Fitting a nanobody to a HicA family toxin

The site on this bacterial toxin, a HicA family member from a type II toxin-antitoxin system, poses a problem of mixed chemistry. Leucines, a proline and a tryptophan lie among charged side chains and exposed backbone, so a binder has to cover greasy surface without stranding polar groups away from water. The structures and binding outcomes described here all come from computation, and none has been measured.

The target sequence is: MPVTYDQFRQVLRKLGYELVRSRKHETWRLKLPDGTERTVRVSHQHGRDIPPPIFAEMLRQAGMTRDEFERWRRDP

The starting nanobody is: QLQLVESGGGLVQAGGSLRLSCTASGSSPGMGWFRQGPGKEREFVAYILTFDGSTYYADSVKGRFTISRDNAKNTLYLQMNSLKSEDTAVYYCAAQRRGGSTVNVWGKGTRVTVSS

Modelled complex:
């Protein structure tokens, strides 16, 4: 099942990422208690399906496998 | 609501070991341990991201403490080895609420006393 950019954003929000910069791309940030950060860059697109190579890169940036993403996408 | 229940605290001699447990009533993207010693502010000890298993430690406990999680049981552990008197504190299990960007759910705490 294809995944839209908005669906990816919904998972990032569930994990606690926040949008902190919107320039050429959106930058979503997760701050950790030791002061380190993780970031995911997201295209400004919304309802379009994410092309598979881009989806794979976004998953790597977020630290997730596809299965973990789907689990969190379905988490109520 | 997400609830956290700690156990495993107690009295232990310096150089000894102790394992703390924390059972969560639901899912959380991140969980960890903080502690508050006598007359001190609460400080970060260890943290784990549940979605990829990454772990993070305060410098003062690196190499001595290990955080882990049993996903099937929704249980968080802190294995504390080579304990020192300065590790004496109330240890709090903490979690990030789903959709939250910060740690904001806290257990009641379990007391650890390290005697010399």
């Amino acid at each position: 099942m294809p995944v839209t950019y908005d669906q990816f954003r919904q998972v990032l929000r569930k994990l606690g990422y926040e949008l902190v910069r919107s320039r050429k791309h959106e930058t979503w940030r997760l701050k950790l208690p030791d002061g380190t950060e993780r970031t995911v860059r997201v295209s400004h697109q919304h309802g379009r399906d994410i092309p598979p190579p881009i989806f794979a890169e976004m998953l790597r940036q977020a630290g997730m496998t596809r299965d973990e993403f789907e689990r969190w996408r379905r988490d109520p | 609501q997400l609830q956290l229940v700690e156990s495993g605290g107690g009295l232990v001699q310096a150089g000894g070991s102790l394992r703390l447990s924390c059972t969560a009533s639901g899912s959380s993207p991140g969980m960890g341990w903080f502690r508050q010693g006598p007359g001190k502010e609460r400080e970060f000890v260890a943290y784990i991201l549940t979605f990829d298993g990454s772990t993070y430690y305060a410098d003062s406990v690196k190499g001595r403490f290990t955080i882990s999680r049993d996903n099937a049981k929704n249980t968080l552990y802190l294995q504390m080895n080579s304990l020192k008197s300065e590790d004496t504190a109330v240890y709090y299990c903490a979690a990030q609420r789903r959709g939250g960007s910060t740690v904001n759910v806290w257990g009641k705490g379990t007391r650890v006393t390290v005697s010399s």

Numbering runs sequentially along each chain, with no antibody scheme. The target offers Lys14, Leu15 and Trp72 from helices, Glu18, Leu30, Leu32 and Arg38 from strands, and Pro33, Asp34 and Gly63 from loops. Each round mutates the baseline, meaning the best nanobody so far, and mutations are carried forward only if the variant comes out ahead.

Round 1 combines Asp52His and Ser101His. The binder's Asp52 forms a salt bridge with target Arg38, while its Ser101 rests against target Glu18 and hydrogen-bonds to it. The variant comes out about level in the prediction, so the baseline stands. His52 lies against target Gly63, and His101 contacts target Gly16 and Glu18, bonding to the glycine's backbone. Binder Ser54 loses its hydrogen bond to Arg38, and the gains and losses may simply cancel.

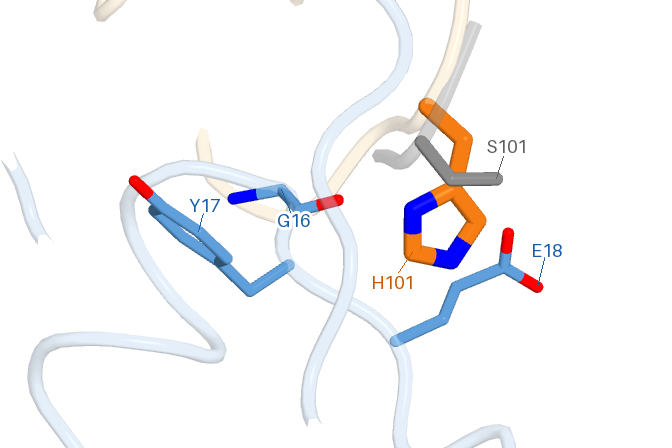
Ser101His, with the old side chain in gray, the new one in orange, and target Gly16, Tyr17 and Glu18 in blue. The close-ups each come from a single predicted structure, whose polar contacts are dashed; some don't hold up in repeat predictions, and the text doesn't count them.

Round 2 makes Tyr56Asp, replacing a ring that lies across target Leu32 and Asp34. In the prediction it comes out far behind, and the nanobody cannot be placed with confidence. Aspartate probably both uncovers the leucine and brings a like charge up to Asp34.

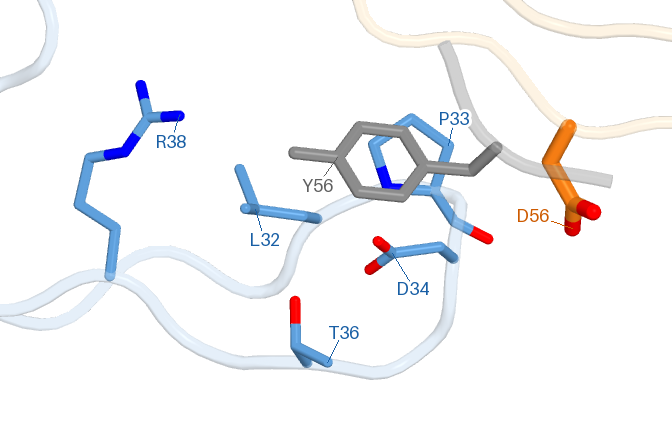
Tyr56Asp beside target Leu32, Pro33, Asp34 and Arg38.

Round 3 pairs Tyr47Leu with Gln96Leu. The tyrosine sits against target Pro33, and the glutamine hydrogen-bonds to the backbone of target Leu15. The pair comes out behind, with no reliable binding arrangement predicted. Leucine offers neither a flat ring nor a hydrogen-bonding side chain, so either mutation could be responsible.

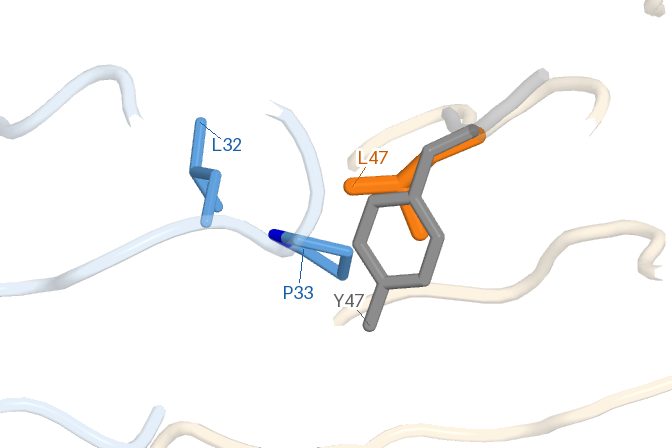
Tyr47Leu next to target Leu32 and Pro33.

In round 4 the mutations are Pro29Leu and Leu49Trp. Pro29, in the binder's first variable loop, nestles against target Leu15 and Trp72, while binder Leu49 meets the target strand at Leu30 and Leu32. The prediction puts this variant far behind and gives no trustworthy pose. Both replacements are larger, which suggests crowding, though this round cannot say where.

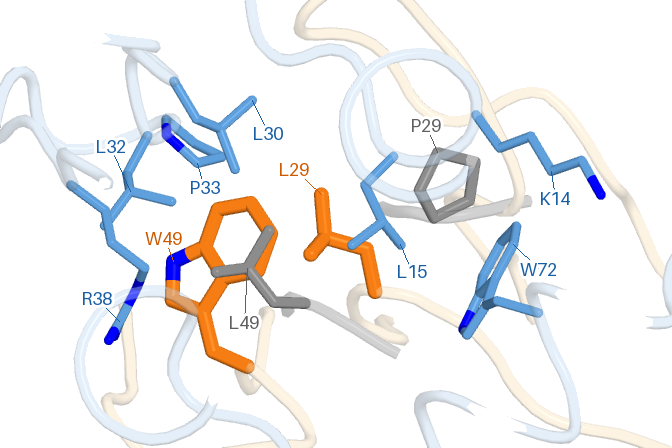
Leu49Trp and Pro29Leu among target Leu15, Leu30, Leu32 and Trp72.

Round 5 tries Asp52Ser alone, again removing the salt bridge partner of target Arg38. It comes out far ahead in the prediction and becomes the baseline. Ser52 tucks against target Gly63, and binder Phe34 gains contact with target Pro33. A salt bridge need not repay the cost of stripping water from a carboxylate, and a small neutral residue may let the whole face settle better. Histidine also reached Gly63, but that variant lost the bond from binder Ser54 to Arg38, which survives here.

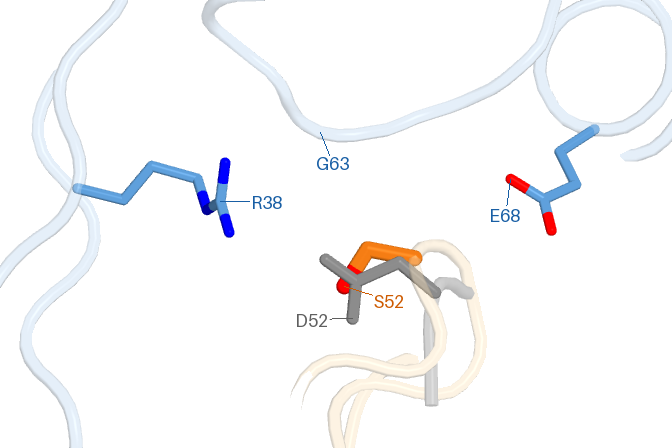
Asp52Ser with target Arg38, Gly63 and Glu68.

Round 6 takes Pro29Leu by itself, changing the residue that meets target Leu15 and Trp72. The result is far behind the new baseline, with no dependable placement predicted. Since leucine is also nonpolar, what matters is probably proline's compact shape or its restraint on the loop. This mutation could have been enough to explain round 4.

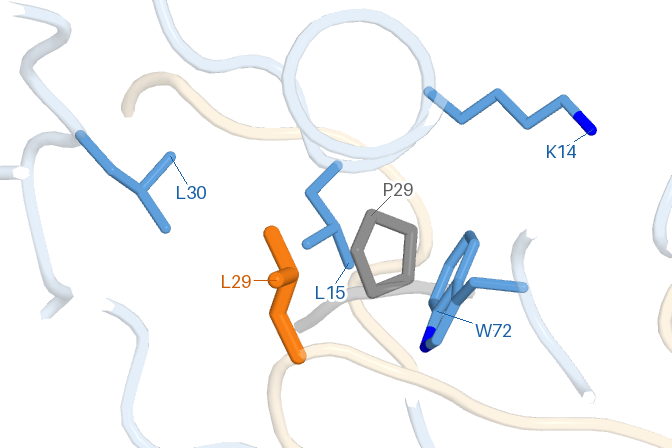
Pro29Leu near target Lys14, Leu15, Leu30 and Trp72.

Phe51Thr and Gln96Ala come together in round 7. The phenylalanine covers target Leu15 and Leu30, and the glutamine bonds to the Leu15 backbone. This variant comes out far behind in the prediction. Thr51 touches target Leu15 and Trp72, while Ala96 makes no lasting contact. Binder Leu49 also loses target Leu30, and binder Ser54 its bond to target Arg38. Shortening both side chains seems to loosen their neighbours too, but their effects cannot be separated.

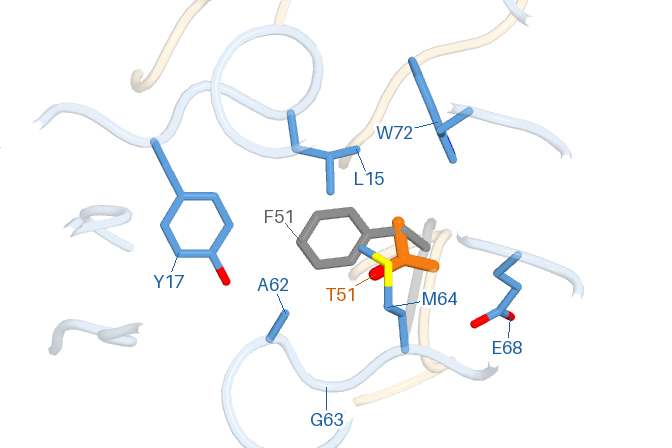
Phe51Thr amid target Leu15, Tyr17, Met64, Glu68 and Trp72.

Round 8 changes adjacent residues with Ser28Arg and Pro29Gly. The serine only grazes target Trp72, whereas the proline presses on it and on Leu15. The pair falls far behind in the prediction, and its pose is uncertain. Glycine removes the ring and frees the backbone, which would fit a need for proline, although the arginine may contribute.

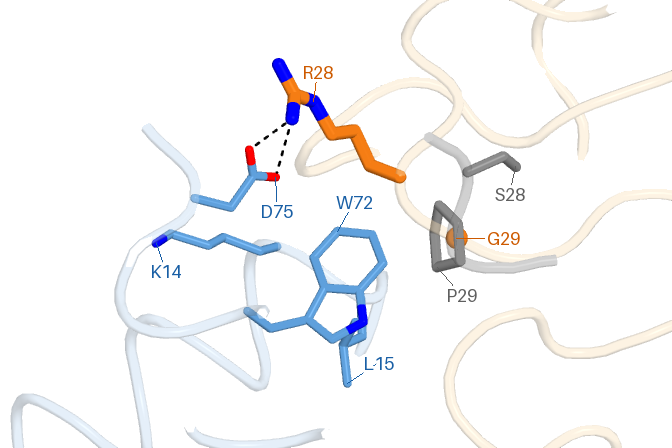
Ser28Arg and Pro29Gly beside target Lys14, Leu15, Trp72 and Asp75.

Round 9 brings Leu49Val and Ser52Gly, at residues touching the target's Leu30 and Leu32 and its Gly63, respectively. The prediction places the variant far behind. Val49 scarcely reaches Leu32, and binder Phe34 loses target Pro33. A new hydrogen bond from the Gly52 backbone to target Glu68, and contact between binder Phe51 and target Met64, do not compensate. Valine is plausibly too short, though glycine could also unsettle the loop.

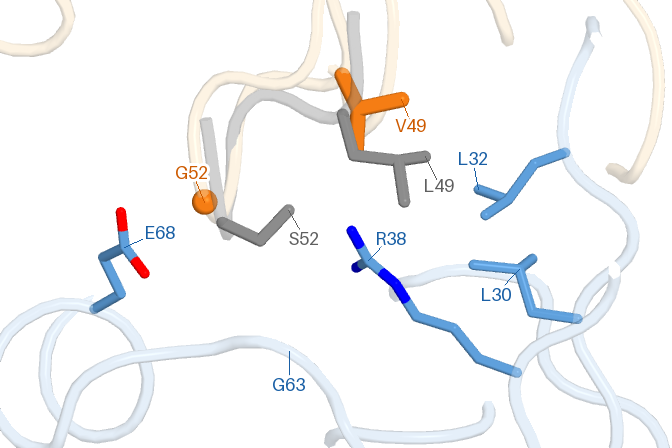
Leu49Val and Ser52Gly with target Leu30, Leu32, Gly63 and Glu68.

Round 10 makes Arg98Ile and Gly100Lys in the binder's third variable loop. The arginine forms a salt bridge with target Asp75 and bonds to the backbone of target Pro76, but also lies against the like-charged target Lys14. The glycine brushes target Leu15 and Gly16. The variant comes out ahead in the prediction, and both mutations join the baseline. Ile98 rests on target Lys14 and Trp72, while Lys100 only skims Gly16. Nonpolar contact and relief of repulsion at position 98 may outweigh the lost polar bonds, though neither mutation is tested alone.

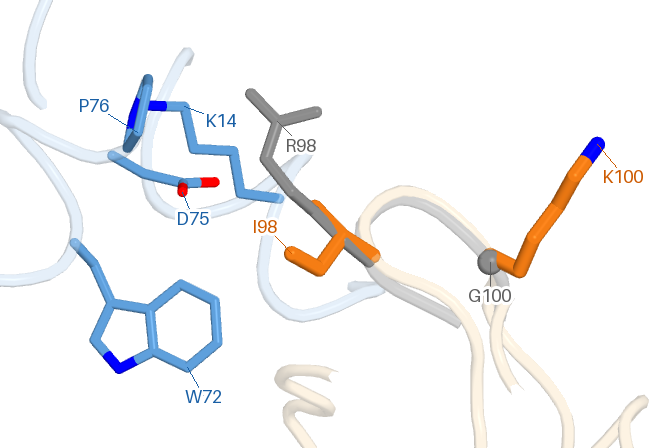
Arg98Ile and Gly100Lys near target Lys14, Trp72, Asp75 and Pro76.

Round 11 introduces Tyr47Asp and Thr50Asp. The tyrosine now covers target Leu32 as well as Pro33, and the threonine has only glancing contact with target Trp72. These come out far behind, and the prediction finds no convincing pose. Placing carboxylates against nonpolar surface is probably costly, on top of losing the ring.

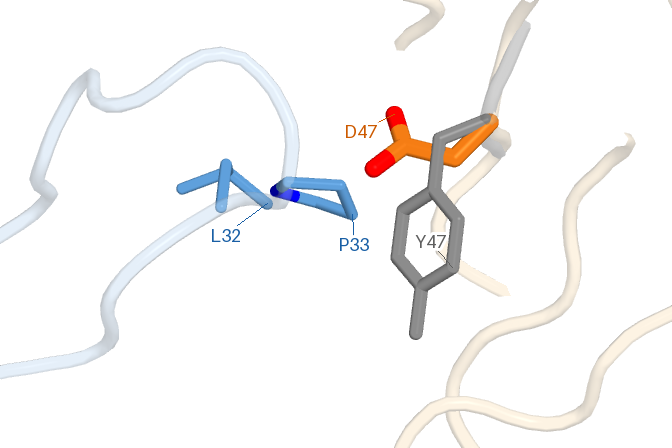
Tyr47Asp, laid onto the earlier design's pose, beside target Leu32 and Pro33.

Round 12 tests Gln96Val with Lys100Leu. The glutamine holds the backbone of target Leu15, and the lysine lightly touches target Gly16. In the prediction the pair ends up far behind. Leu100 is as peripheral as the lysine was, but Val96 has no stable contact, and binder Phe34 leaves target Pro33. The contacts point toward the missing hydrogen bond, without excluding a cost from removing the lysine.

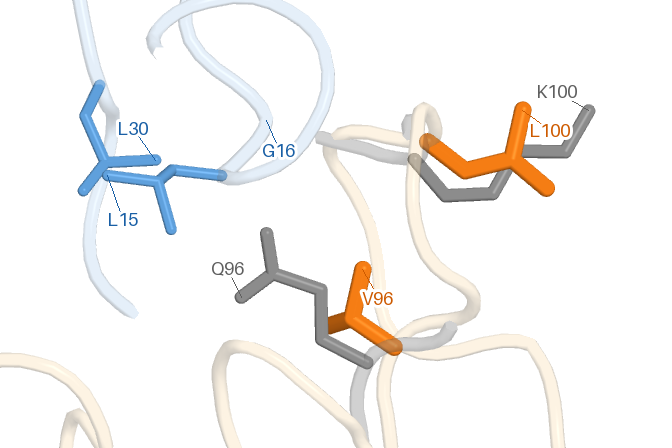
Gln96Val and Lys100Leu with target Leu15, Gly16 and Leu30.

In round 13, Ser52Lys and Gln96Met replace the serine against target Gly63 and the glutamine bonded to target Leu15. The variant comes out far behind in the prediction and cannot be positioned reliably. Lysine may be too long, or be repelled by the target's nearby Arg38, while methionine roughly matches glutamine's size but lacks its amide.

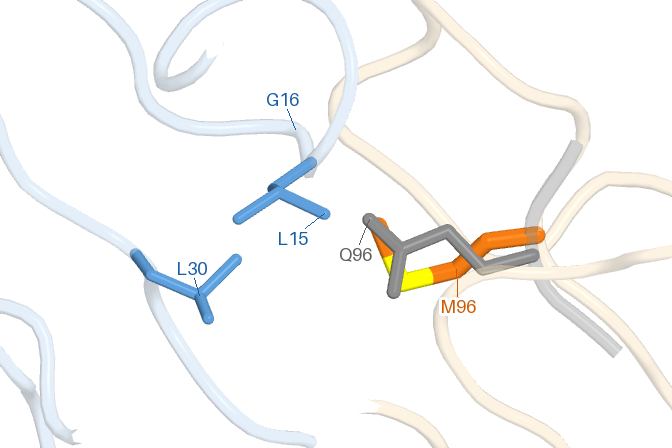
Gln96Met near target Leu15, Gly16 and Leu30.

Round 14 makes Gln96Ile alone, at the same hydrogen bond to the target's Leu15 backbone. It comes out behind in the prediction. Ile96 finds no consistent partner, and binder Phe34 again loses target Pro33. This isolates a cost of replacing the glutamine, most likely because a hydrocarbon side chain cannot satisfy a polar backbone group.

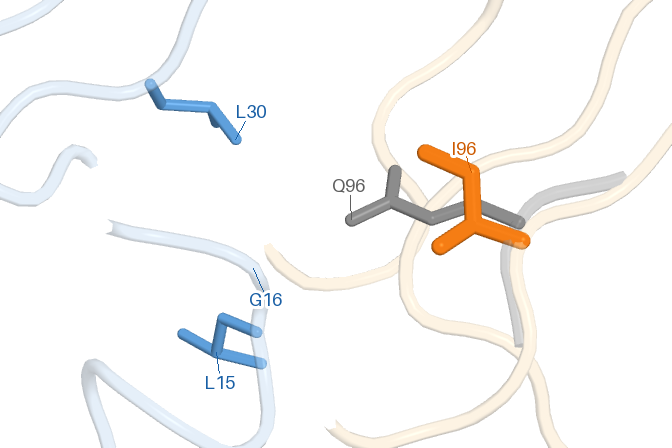
Gln96Ile beside target Leu15, Gly16 and Leu30.

Round 15 puts Pro29Trp at the contact with target Leu15 and Trp72. The prediction leaves it far behind, without a credible pose. An aromatic ring might seem a natural partner for Trp72, but the indole probably needs more room than there is, and it cannot restrain the backbone as proline does.

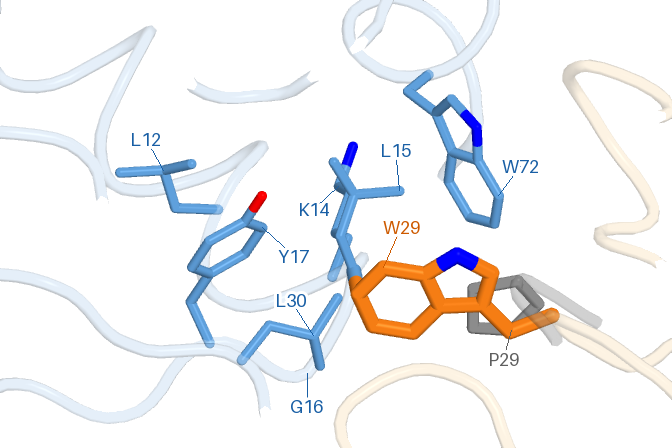
Pro29Trp among target Lys14, Leu15, Tyr17, Leu30 and Trp72.

Round 16 combines Phe51Ile and Tyr56Val. In this baseline the phenylalanine contacts target Leu15, Leu30 and Trp72, and the tyrosine spans target Leu32 and Asp34. Together they come out behind in the prediction. Ile51 keeps Leu15 and Trp72 and adds target Met64 and Glu68, but gives up Leu30, while Val56 retains only Asp34. Each thus loses a leucine on the target strand, suggesting that the reach of the rings is useful.

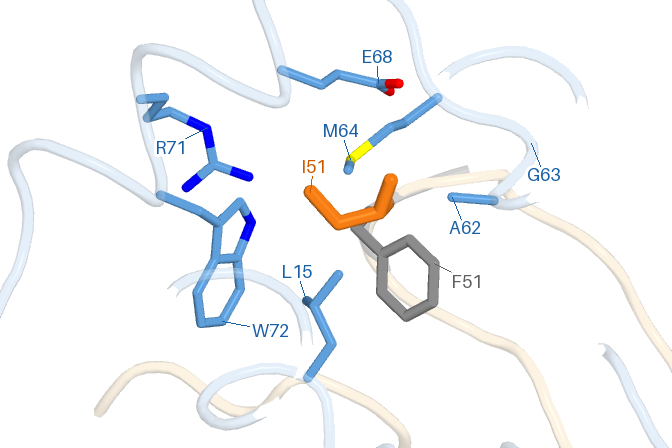
Phe51Ile with target Leu15, Met64, Glu68 and Trp72.

Round 17 tries Tyr47Arg and Ser101Tyr, exchanging the ring over target Leu32 and Pro33 and the hydroxyl bonded to target Glu18. This pair lands far behind, with no well-defined complex predicted. A charge on the nonpolar patch or excess bulk beside Glu18 could be the cause, and there are no contacts to decide between them.

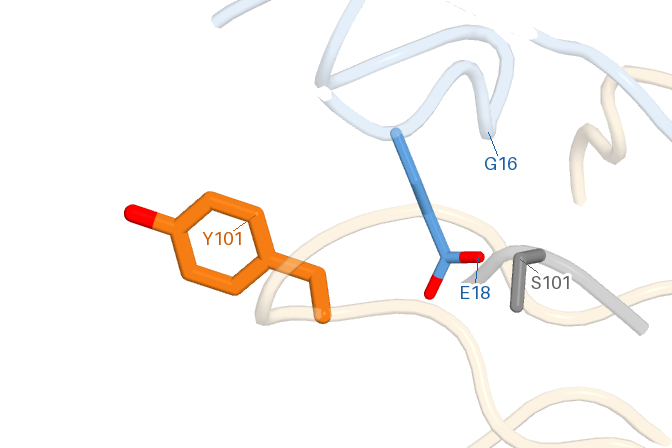
Ser101Tyr, laid onto the earlier design's pose, next to target Gly16 and Glu18.

Round 18 makes Leu49Met, where the leucine lies against target Leu30 and Leu32. It comes out far behind in the prediction. Met49 merely grazes those residues and target Arg38. Binder Phe51 loses target Leu15 and Leu30 and picks up Glu68, and binder Phe34 loses target Pro33. Methionine is similarly greasy, so leucine's particular branched shape appears to seat this part of the interface.

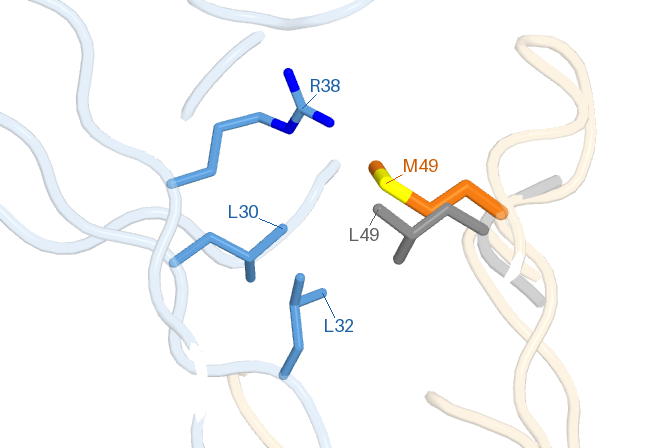
Leu49Met beside target Leu30, Leu32 and Arg38.

The best design overall is the baseline from round 10, carrying Asp52Ser, Arg98Ile and Gly100Lys. It comes out far ahead of the starting nanobody in the prediction, and its interface is modelled with confidence.

Its sequence is: QLQLVESGGGLVQAGGSLRLSCTASGSSPGMGWFRQGPGKEREFVAYILTFSGSTYYADSVKGRFTISRDNAKNTLYLQMNSLKSEDTAVYYCAAQRIGKSTVNVWGKGTRVTVSS

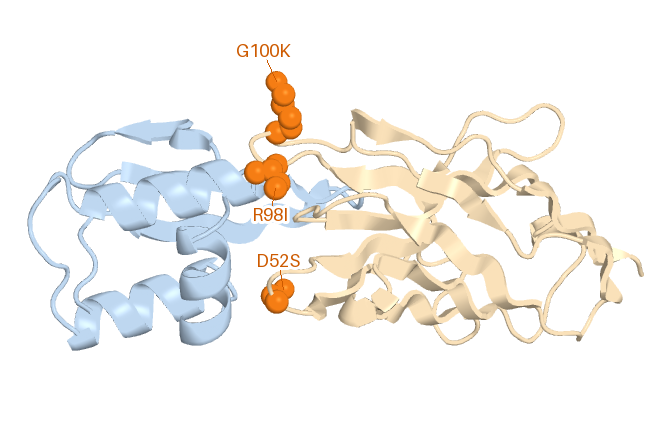
The whole final complex, with the target in pale blue, the binder in pale orange, and the side chains changed by Asp52Ser, Arg98Ile and Gly100Lys as orange spheres.

Against this target, the predictions favor a closely fitted nonpolar surface. The binder's Pro29 sits on target Leu15 and Trp72, its Leu49 on target Leu30 and Leu32, and its Phe51 bridges the two patches. The binder's aromatic Phe34, Phe44, Tyr47 and Tyr56 surround the target stretch from Leu32 to Asp34. Single mutations support keeping Pro29, Leu49 and Tyr56, whereas the case for Tyr47 and Phe51 rests on paired changes.

The favored polar contacts use neutral binder residues: Gln96 and the backbone of Gly99 bond to the target backbone at Leu15 and Lys14, respectively, and Ser101 bonds to target Glu18. Binder position 52 does best with a small, uncharged serine, and isoleucine is favored at 98, at least alongside Lys100, even though each displaces a salt bridge. The predictions argue against putting charges in place of the aromatic residues, removing the amide at 96, or reshaping positions 29 and 49, even with another hydrophobic side chain.